A nanobody against a cyclic-phosphate processing receiver domain

The surface this nanobody covers is largely helical, a mixture of acidic side chains and nonpolar patches. It belongs to the target, a cyclic-phosphate processing Receiver domain-containing protein from Campylobacterales, of which the sequence shown may be a single domain. All structures here are models, and every verdict on binding is computed from them, not measured.

Target: MRCMEWKLYLDDIRTPKDPTFVISRTVKDAQNLILTCGVPMFISFDHDLGMDNTLKVHPSGYDFAKWLVEMDMDGIISIPKNFTFIVHSANPVGAENIRIYLHTYMEFKYNEVKAQ

Starting nanobody: DVQLVESGGGLVQAGGSLRLSCAASGFTVSDYFMYWGRQAPGKGREWVSGIGSLRSSTAYASSVKGRFTISRDNAKNTLYLQMNNLKPEDTALYYCVKIGLNPNSDTPRRGTYAYWGQGTQVTVSS

A model of the two together, with the target as the first chain:
Amino acid sequence: MRCMEWKLYLDDIRTPKDPTFVISRTVKDAQNLILTCGVPMFISFDHDLGMDNTLKVHPSGYDFAKWLVEMDMDGIISIPKNFTFIVHSANPVGAENIRIYLHTYMEFKYNEVKAQ
Amino acid sequence: DVQLVESGGGLVQAGGSLRLSCAASGFTVSDYFMYWGRQAPGKGREWVSGIGSLRSSTAYASSVKGRFTISRDNAKNTLYLQMNNLKPEDTALYYCVKIGLNPNSDTPRRGTYAYWGQGTQVTVSS
């Protein structure tokens, strides 16, 4: 069953002021929501998502961006044409990695389709 | 230092085949999203094909799908593009691209977030 249009805020600690965001504290939770409800029309990414109880670093927002793109490439999920995002992370390398990764892919996917 | 060296281009008649190689050094190819782009004279850069680091997922521009195949050989740290049934409109400078930096070890000062090789020319005669 697909959910209505929705917005995702990915952050291990912070909560957005806009109450319409669905909040995920880990990449795994975000992935499960997407597999259940489809890709949200908007994502606000953090990069650094803390550590688990064994002091291992959780998968990052960049790892999540990679998953989104490759699941779309495989046809398992579908990133909508109106999809947009921001990165609210203070990690400059991580934030720019997410931006260039997603912008490069979305330009390919929809710029090529639009050019037909 | 990151280095990408493309090879395998040349002059080929329409309907022919070429295999391009991108030998990488300074990083492990399988850890990054890698793609082939091309640029024809007087035209902008065109994304051709990419391969992901997580699932090895592949994608192709519609103009090359079914004719081109991206792959990599992790032992040789090399990205490939097999190009079959070549057409004159495939004539371009082909280059490989590495996307992203390691957030835990790289600094933004030295990082371009996309590294390009110099390219290899493919010319398809009619």
């Amino acid at each position: 069953m697909r959910c209505m249009e929705w917005k995702l805020y990915l952050d291990d600690i912070r909560t957005p002021k806009d109450p319409t965001f669905v909040i995920s504290r880990t990449v795994k939770d975000a992935q499960n929501l997407i597999l259940t409800c489809g890709v949200p029309m908007f994502i606000s990414f953090d990069h650094d998502l803390g550590m688990d109880n064994t002091l291992k670093v959780h998968p990052s927002g960049y790892d999540f961006a990679k998953w989104l793109v490759e699941m779309d490439m495989d046809g398992i999920i579908s990133i909508p044409k109106n999809f947009t995002f921001i990165v609210h992370s203070a990690n400059p390398v991580g934030a720019e990695n997410i931006r260039i990764y997603l912008h490069t892919y979305m330009e390919f996917k929809y710029n090529e389709v639009k050019a037909q | 230092d990151v280095q990408l060296v493309e090879s395998g281009g040349g002059l080929v008649q329409a309907g022919g085949s070429l295999r391009l190689s991108c030998a990488a050094s300074g990083f492990t190819v399988s850890d990054y999203f890698m793609y082939w782009g091309r640029q024809a004279p007087g035209k902008g850069r065109e994304w051709v094909s990419g391969i992901g680091s997580l699932r090895s997922s592949t994608a192709y521009a519609s103009s090359v799908k079914g004719r081109f195949t991206i792959s990599r050989d992790n032992a040789k740290n090399t990205l490939y593009l097999q190009m079959n049934n070549l057409k004159p409109e495939d004539t371009a400078l082909y280059y490989c691209v590495k996307i992203g930096l390691n957030p835990n070890s790289d600094t933004p000062r030295r990082g371009t977030y996309a590294y390009w090789g110099q390219g290899t020319q493919v010319t398809v005669s009619s």

Numbering runs sequentially along each chain and follows no antibody scheme. Each variant is built on, and compared with, the best design so far, called the parent.

1. The binder's Y113, in CDR3, rests against the target's E96 and I100. How does the Y113F variant compare with the parent in affinity?

Prediction: It matches the parent closely, and the parent stays. The phenylalanine lies against the target's V93, E96 and N97, leaving I100. The hydroxyl makes no hydrogen bond to the target, so removing it plausibly just trades one set of contacts for another.

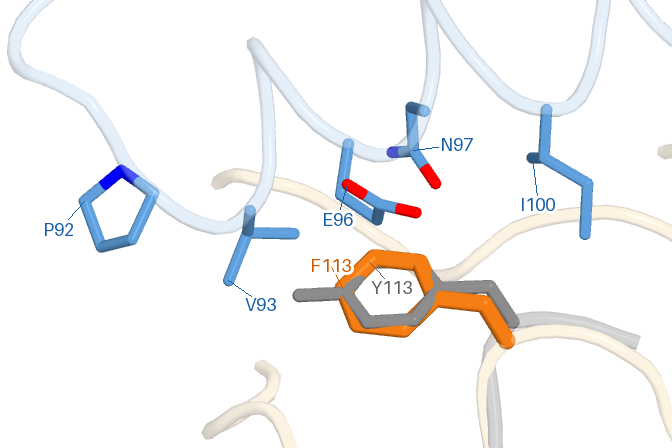
Y113F beside the target's V93, E96, N97 and I100, with the old side chain gray, the new one orange and target residues blue. Here and below, any dashes link polar atoms that lie close in one sampled model; the text follows the consensus of the predictions, so the two can differ.

2. The binder's P108, also in CDR3, leans on the target's V93. Is P108I likely to harm binding?

Prediction: Yes, it is likely harmful. Isoleucine finds no lasting contact with the target, although the binder's L101 now nestles against the target's N97. Proline restricts the backbone, and may hold the loop in a shape that isoleucine cannot maintain.

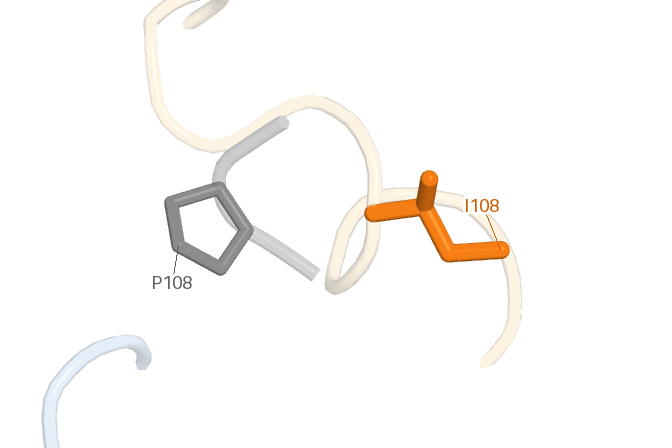
P108I, with the old binder laid onto the new pose and no target residue near enough to draw.

3. The binder's G50, in CDR2, only grazes the target's M73. What would you expect G50Y to do to the strength of binding?

Prediction: Probably weaken it greatly. The model can no longer place the nanobody reliably, so there are no new contacts to read. A faint contact need not mean spare room, and a tyrosine ring may simply not fit here.

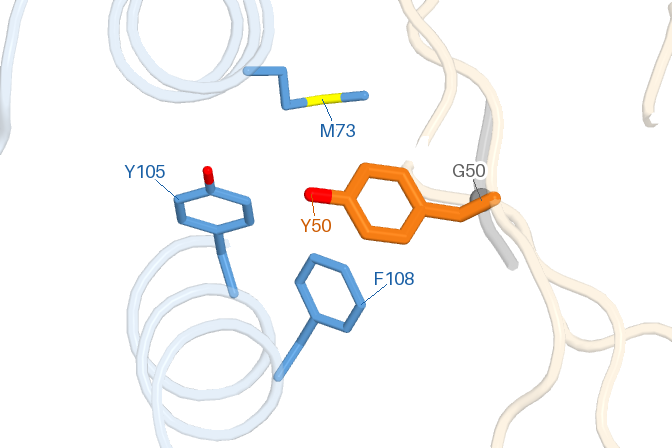
G50Y with the target's M73, Y105 and F108.

4. The binder's G52, further along CDR2, just brushes the target's E70. Does G52T weaken binding?

Prediction: Yes, severely, and the binding geometry becomes uncertain. G52 immediately precedes binder residues 53 to 57, whose backbone hydrogen-bonds to E70. Even a modest branched side chain could crowd that arrangement or disfavor a backbone shape that glycine allows.

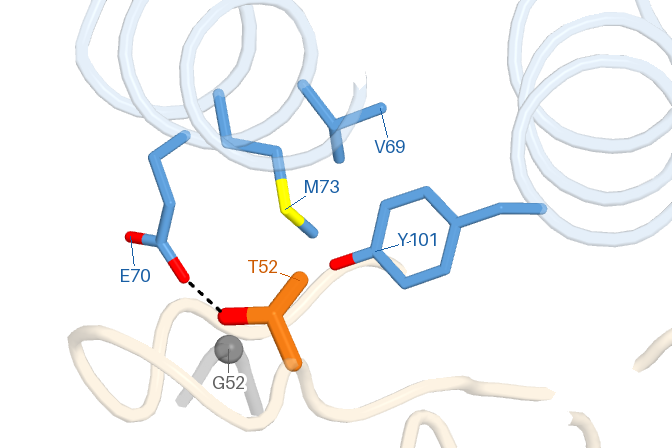
G52T with the target's V69, E70, M73 and Y101.

5. The binder's S57, in CDR2, hydrogen-bonds to the target's E70 and D74 and sits snugly against E70 and M73. Is the interaction likely to be reinforced by S57K?

Prediction: No, it is likely badly undermined. No dependable docked arrangement emerges. A positive charge might seem suited to these carboxylates, but lysine is long and probably cannot reproduce the short-range hydrogen bonds of a serine hydroxyl.

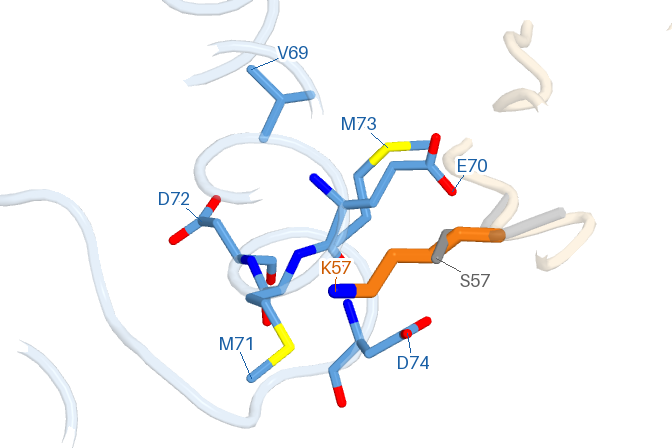
S57K, laid onto the parent's pose, with the target's E70, M73 and D74.

6. The binder's P103, in CDR3, makes glancing contact with the target's V93. Where does the P103R variant stand against the parent in affinity?

Prediction: It falls short. The arginine settles on no target partner. So little contact is lost that the interface hardly explains the result; as at position 108, proline may matter for the shape of the loop.

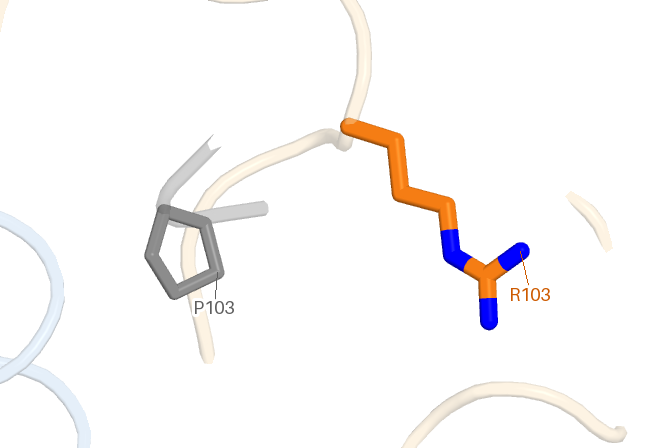
P103R, with the old binder laid onto the new pose and no target residue within drawing range.

7. We return to the binder's G52 and its light touch on the target's E70. Is G52F likely to be harmful to binding?

Prediction: Yes, very harmful, with the nanobody's placement left unresolved. Threonine and phenylalanine differ in size and polarity yet fare alike, which suggests that this position is best served by having no side chain.

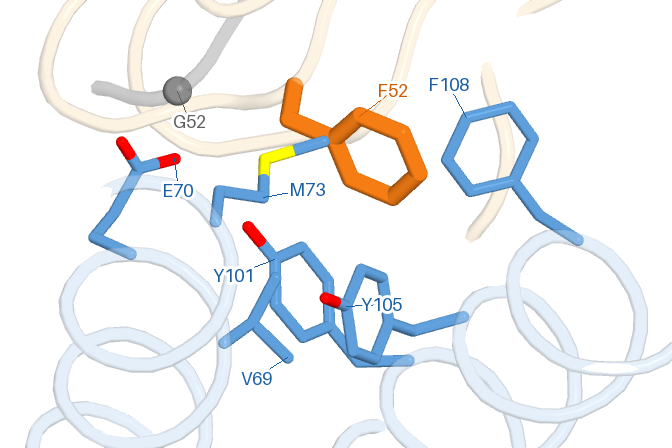
G52F with the target's V69, E70, M73 and Y101.

8. The binder's L54, in CDR2, lies against the target's W67 while its backbone hydrogen-bonds to E70. What, if anything, should L54N do to binding?

Prediction: Probably weaken it sharply. The model offers no trustworthy complex. Asparagine is close to leucine in size and retains the backbone NH, so the likely loss is the hydrophobic contact with the tryptophan ring.

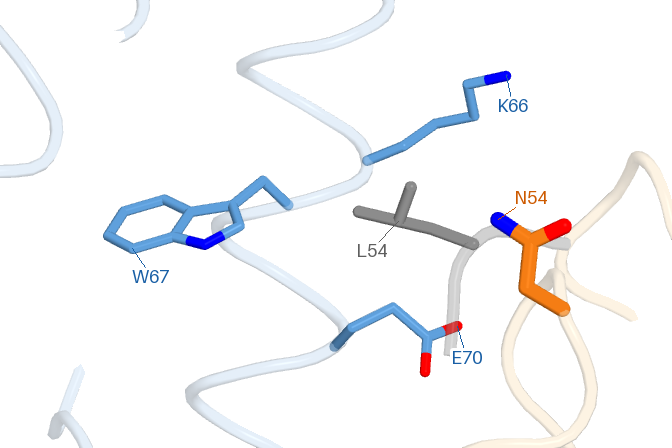
L54N with the target's K66, W67 and E70.

9. The binder's L101, in CDR3, touches the target's V93 and makes a backbone hydrogen bond to N97. Does L101H weaken binding?

Prediction: No, it strengthens it, and this variant becomes the parent. Histidine keeps the same contacts, so they do not explain the gain. A flat, partly polar ring may suit this boundary between valine and asparagine better than leucine does.

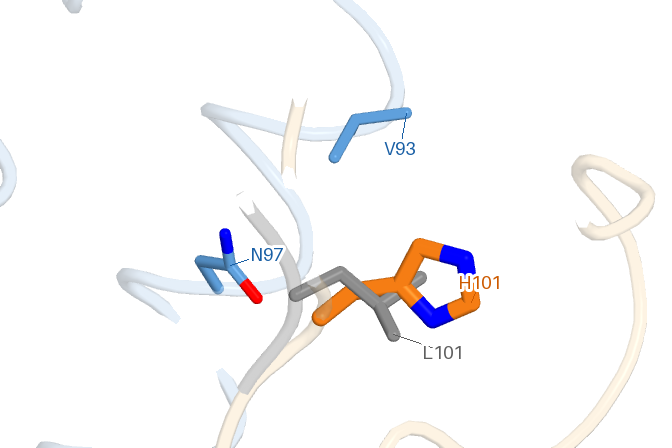
L101H with the target's V93 and N97.

10. The binder's G52 skims the target's E70, and its L54 meets W67 and bonds to E70 through the backbone. Are G52R and L54Y together likely to reinforce the interaction?

Prediction: No, they likely undermine it heavily, and no convincing binding mode is found. Given the earlier mutations of G52, arginine alone could account for this. The pair tells us little about tyrosine at position 54.

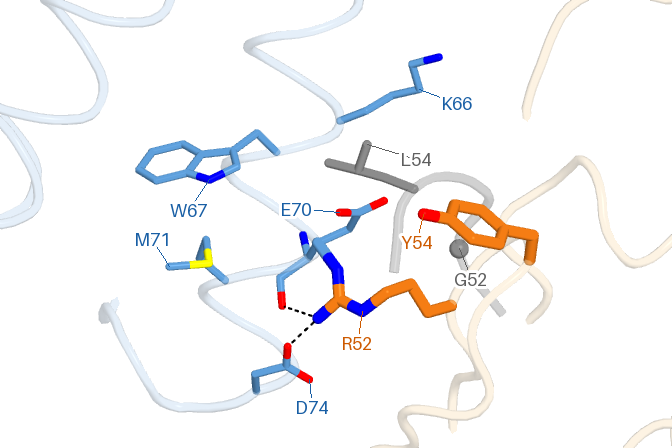
G52R and L54Y with the target's W67, E70, M71 and D74.

11. In the parent carrying H101, the binder's Y113 lies across the target's V93, E96, N97 and I100. How does Y113F compare with this parent in affinity?

Prediction: It outperforms it and becomes the new parent. Phenylalanine keeps all those contacts, and the binder's P108 regains contact with V93. In variant 1 the same mutation gave up I100 and was neutral. Perhaps H101 seats the loop so that the less polar ring can cover the whole patch: a mutation's value can depend on its background.

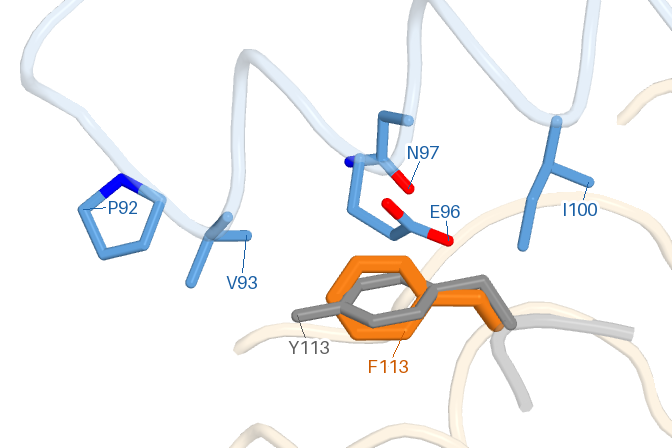
Y113F with the target's P92, V93, E96, N97 and I100.

12. The binder's I99, in CDR3, fits against the target's I100, Y101 and T104. Is I99V likely to hurt binding?

Prediction: Yes, and greatly. Valine retains only a faint contact with T104. Although it is just one carbon smaller, it apparently cannot reach far enough to fill this mostly nonpolar site.

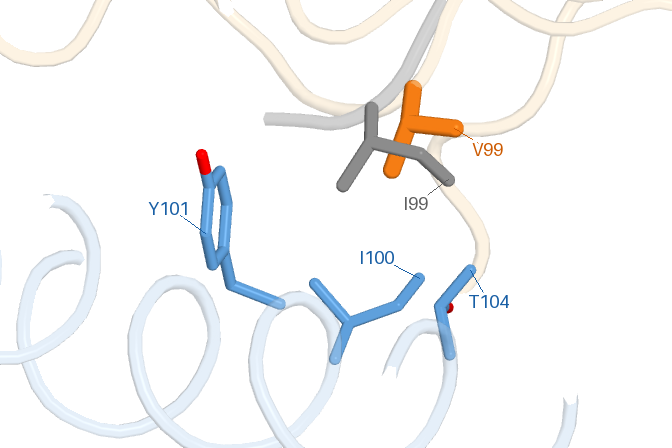
I99V with the target's I100, Y101 and T104.

13. The binder's G50 is again the site, at the edge of contact with the target's M73. What would you expect of binding with G50D?

Prediction: Probably a large loss, with no well-defined complex. Aspartate would bring a charge next to methionine, but since uncharged tyrosine also fares badly, lack of room is the simpler shared explanation.

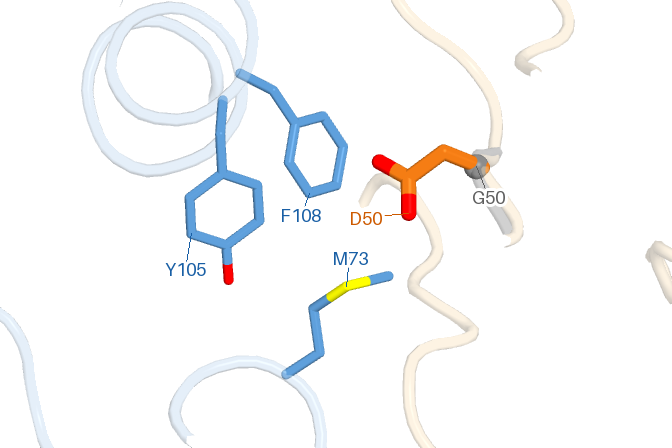
G50D, laid onto the parent's pose, with the target's M73, Y105 and F108.

14. In CDR3, the binder's H101 touches the target's V93 and bonds through its backbone to N97, while the binder's D106 has no stable target partner. Do H101L and D106G together weaken binding?

Prediction: Yes, by a wide margin. Leucine keeps the histidine's contacts, and glycine just reaches V93. The binder's P108 picks up the target's P92, but F113 loses V93, suggesting a shifted loop. Undoing L101H probably costs something and glycine may loosen the loop, but their shares cannot be separated.

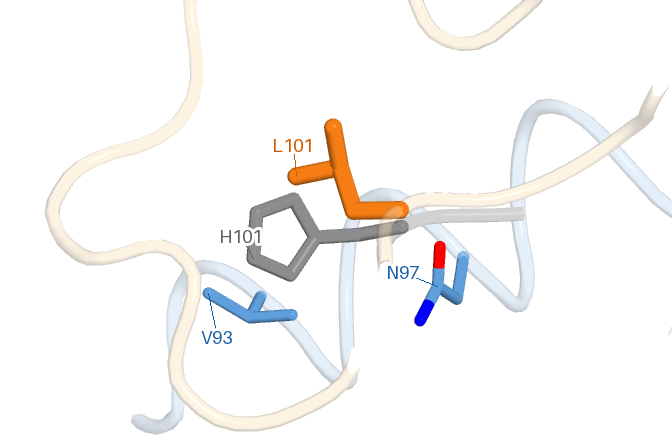
H101L with the target's V93 and N97.

15. The binder's S57 sits amid hydrogen bonds to the target's E70 and D74, with M73 alongside. Is S57Y likely to reinforce the interaction?

Prediction: No, it likely weakens it drastically, and the docking becomes unreliable. Tyrosine has a hydroxyl too, but holds it far from the backbone. Like lysine, it is probably too large for a site that fits serine.

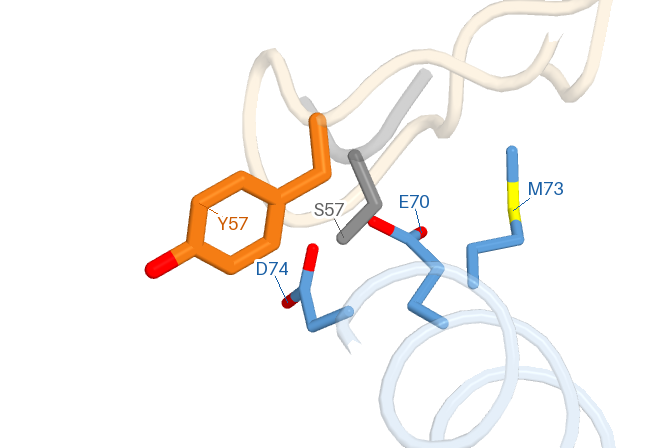
S57Y, laid onto the parent's pose, with the target's E70, M73 and D74.

16. The binder's H101 meets the target's V93 and N97, while its A114, also in CDR3, makes no persistent target contact. How does a variant with H101Y and A114L compare with the parent in affinity?

Prediction: It outperforms the parent, and both mutations are kept. The new tyrosine preserves the backbone bond to N97 but leaves V93, as does the binder's P108. L114 reaches the target's I100, which the binder's I99 gives up. The longer nonpolar side chain at 114 plausibly helps, but neither mutation is tested alone.

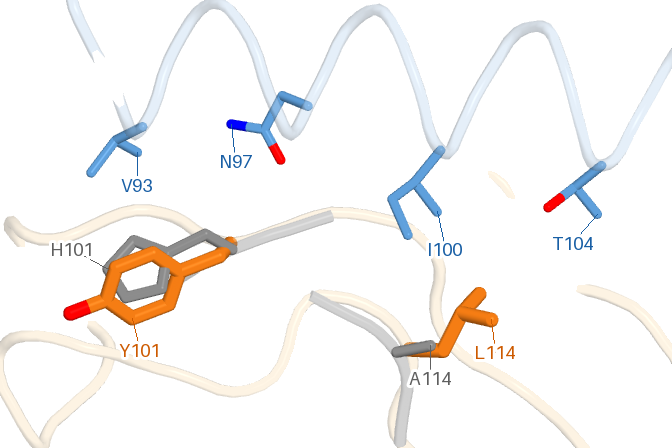
H101Y and A114L with the target's V93, N97, I100 and T104.

Variant 16 is the best design overall. It differs from the start by L101Y, Y113F and A114L, all in CDR3, and is predicted to bind far better, with a confidently modelled interface.

Final nanobody: DVQLVESGGGLVQAGGSLRLSCAASGFTVSDYFMYWGRQAPGKGREWVSGIGSLRSSTAYASSVKGRFTISRDNAKNTLYLQMNNLKPEDTALYYCVKIGYNPNSDTPRRGTFLYWGQGTQVTVSS

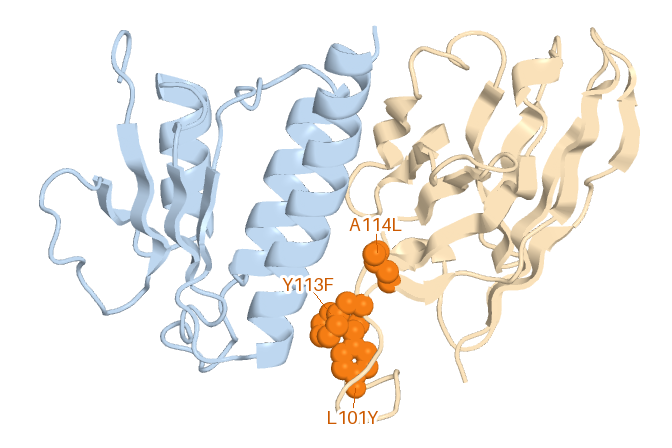
The whole final complex, with the target pale blue, the binder pale orange and side chains that differ from the start as orange spheres.

What does this target want from a binder? The predictions favor a compact CDR2 whose backbone, from positions 53 to 57, hydrogen-bonds to the target's E70. That means glycine at 50 and 52, hydrophobic leucine at 54 against the target's W67, and small, polar serine at 57. The binder's R55 adds a salt bridge to the target's D74, while its F33, W47 and A59 cover the target's M73, Y101 and F108, though none of these binder positions is varied.

In CDR3, the predictions favor isoleucine at 99 against the target's Y101 and T104, a ring at 101 with its backbone bonded to the target's N97, and phenylalanine at 113 over the target's V93, E96, N97 and I100. Leucine at 114 is supported only in company with tyrosine at 101. They argue against adding side chains at 50 or 52, enlarging 57, making 54 polar, shortening 99, or replacing the prolines at 103 and 108.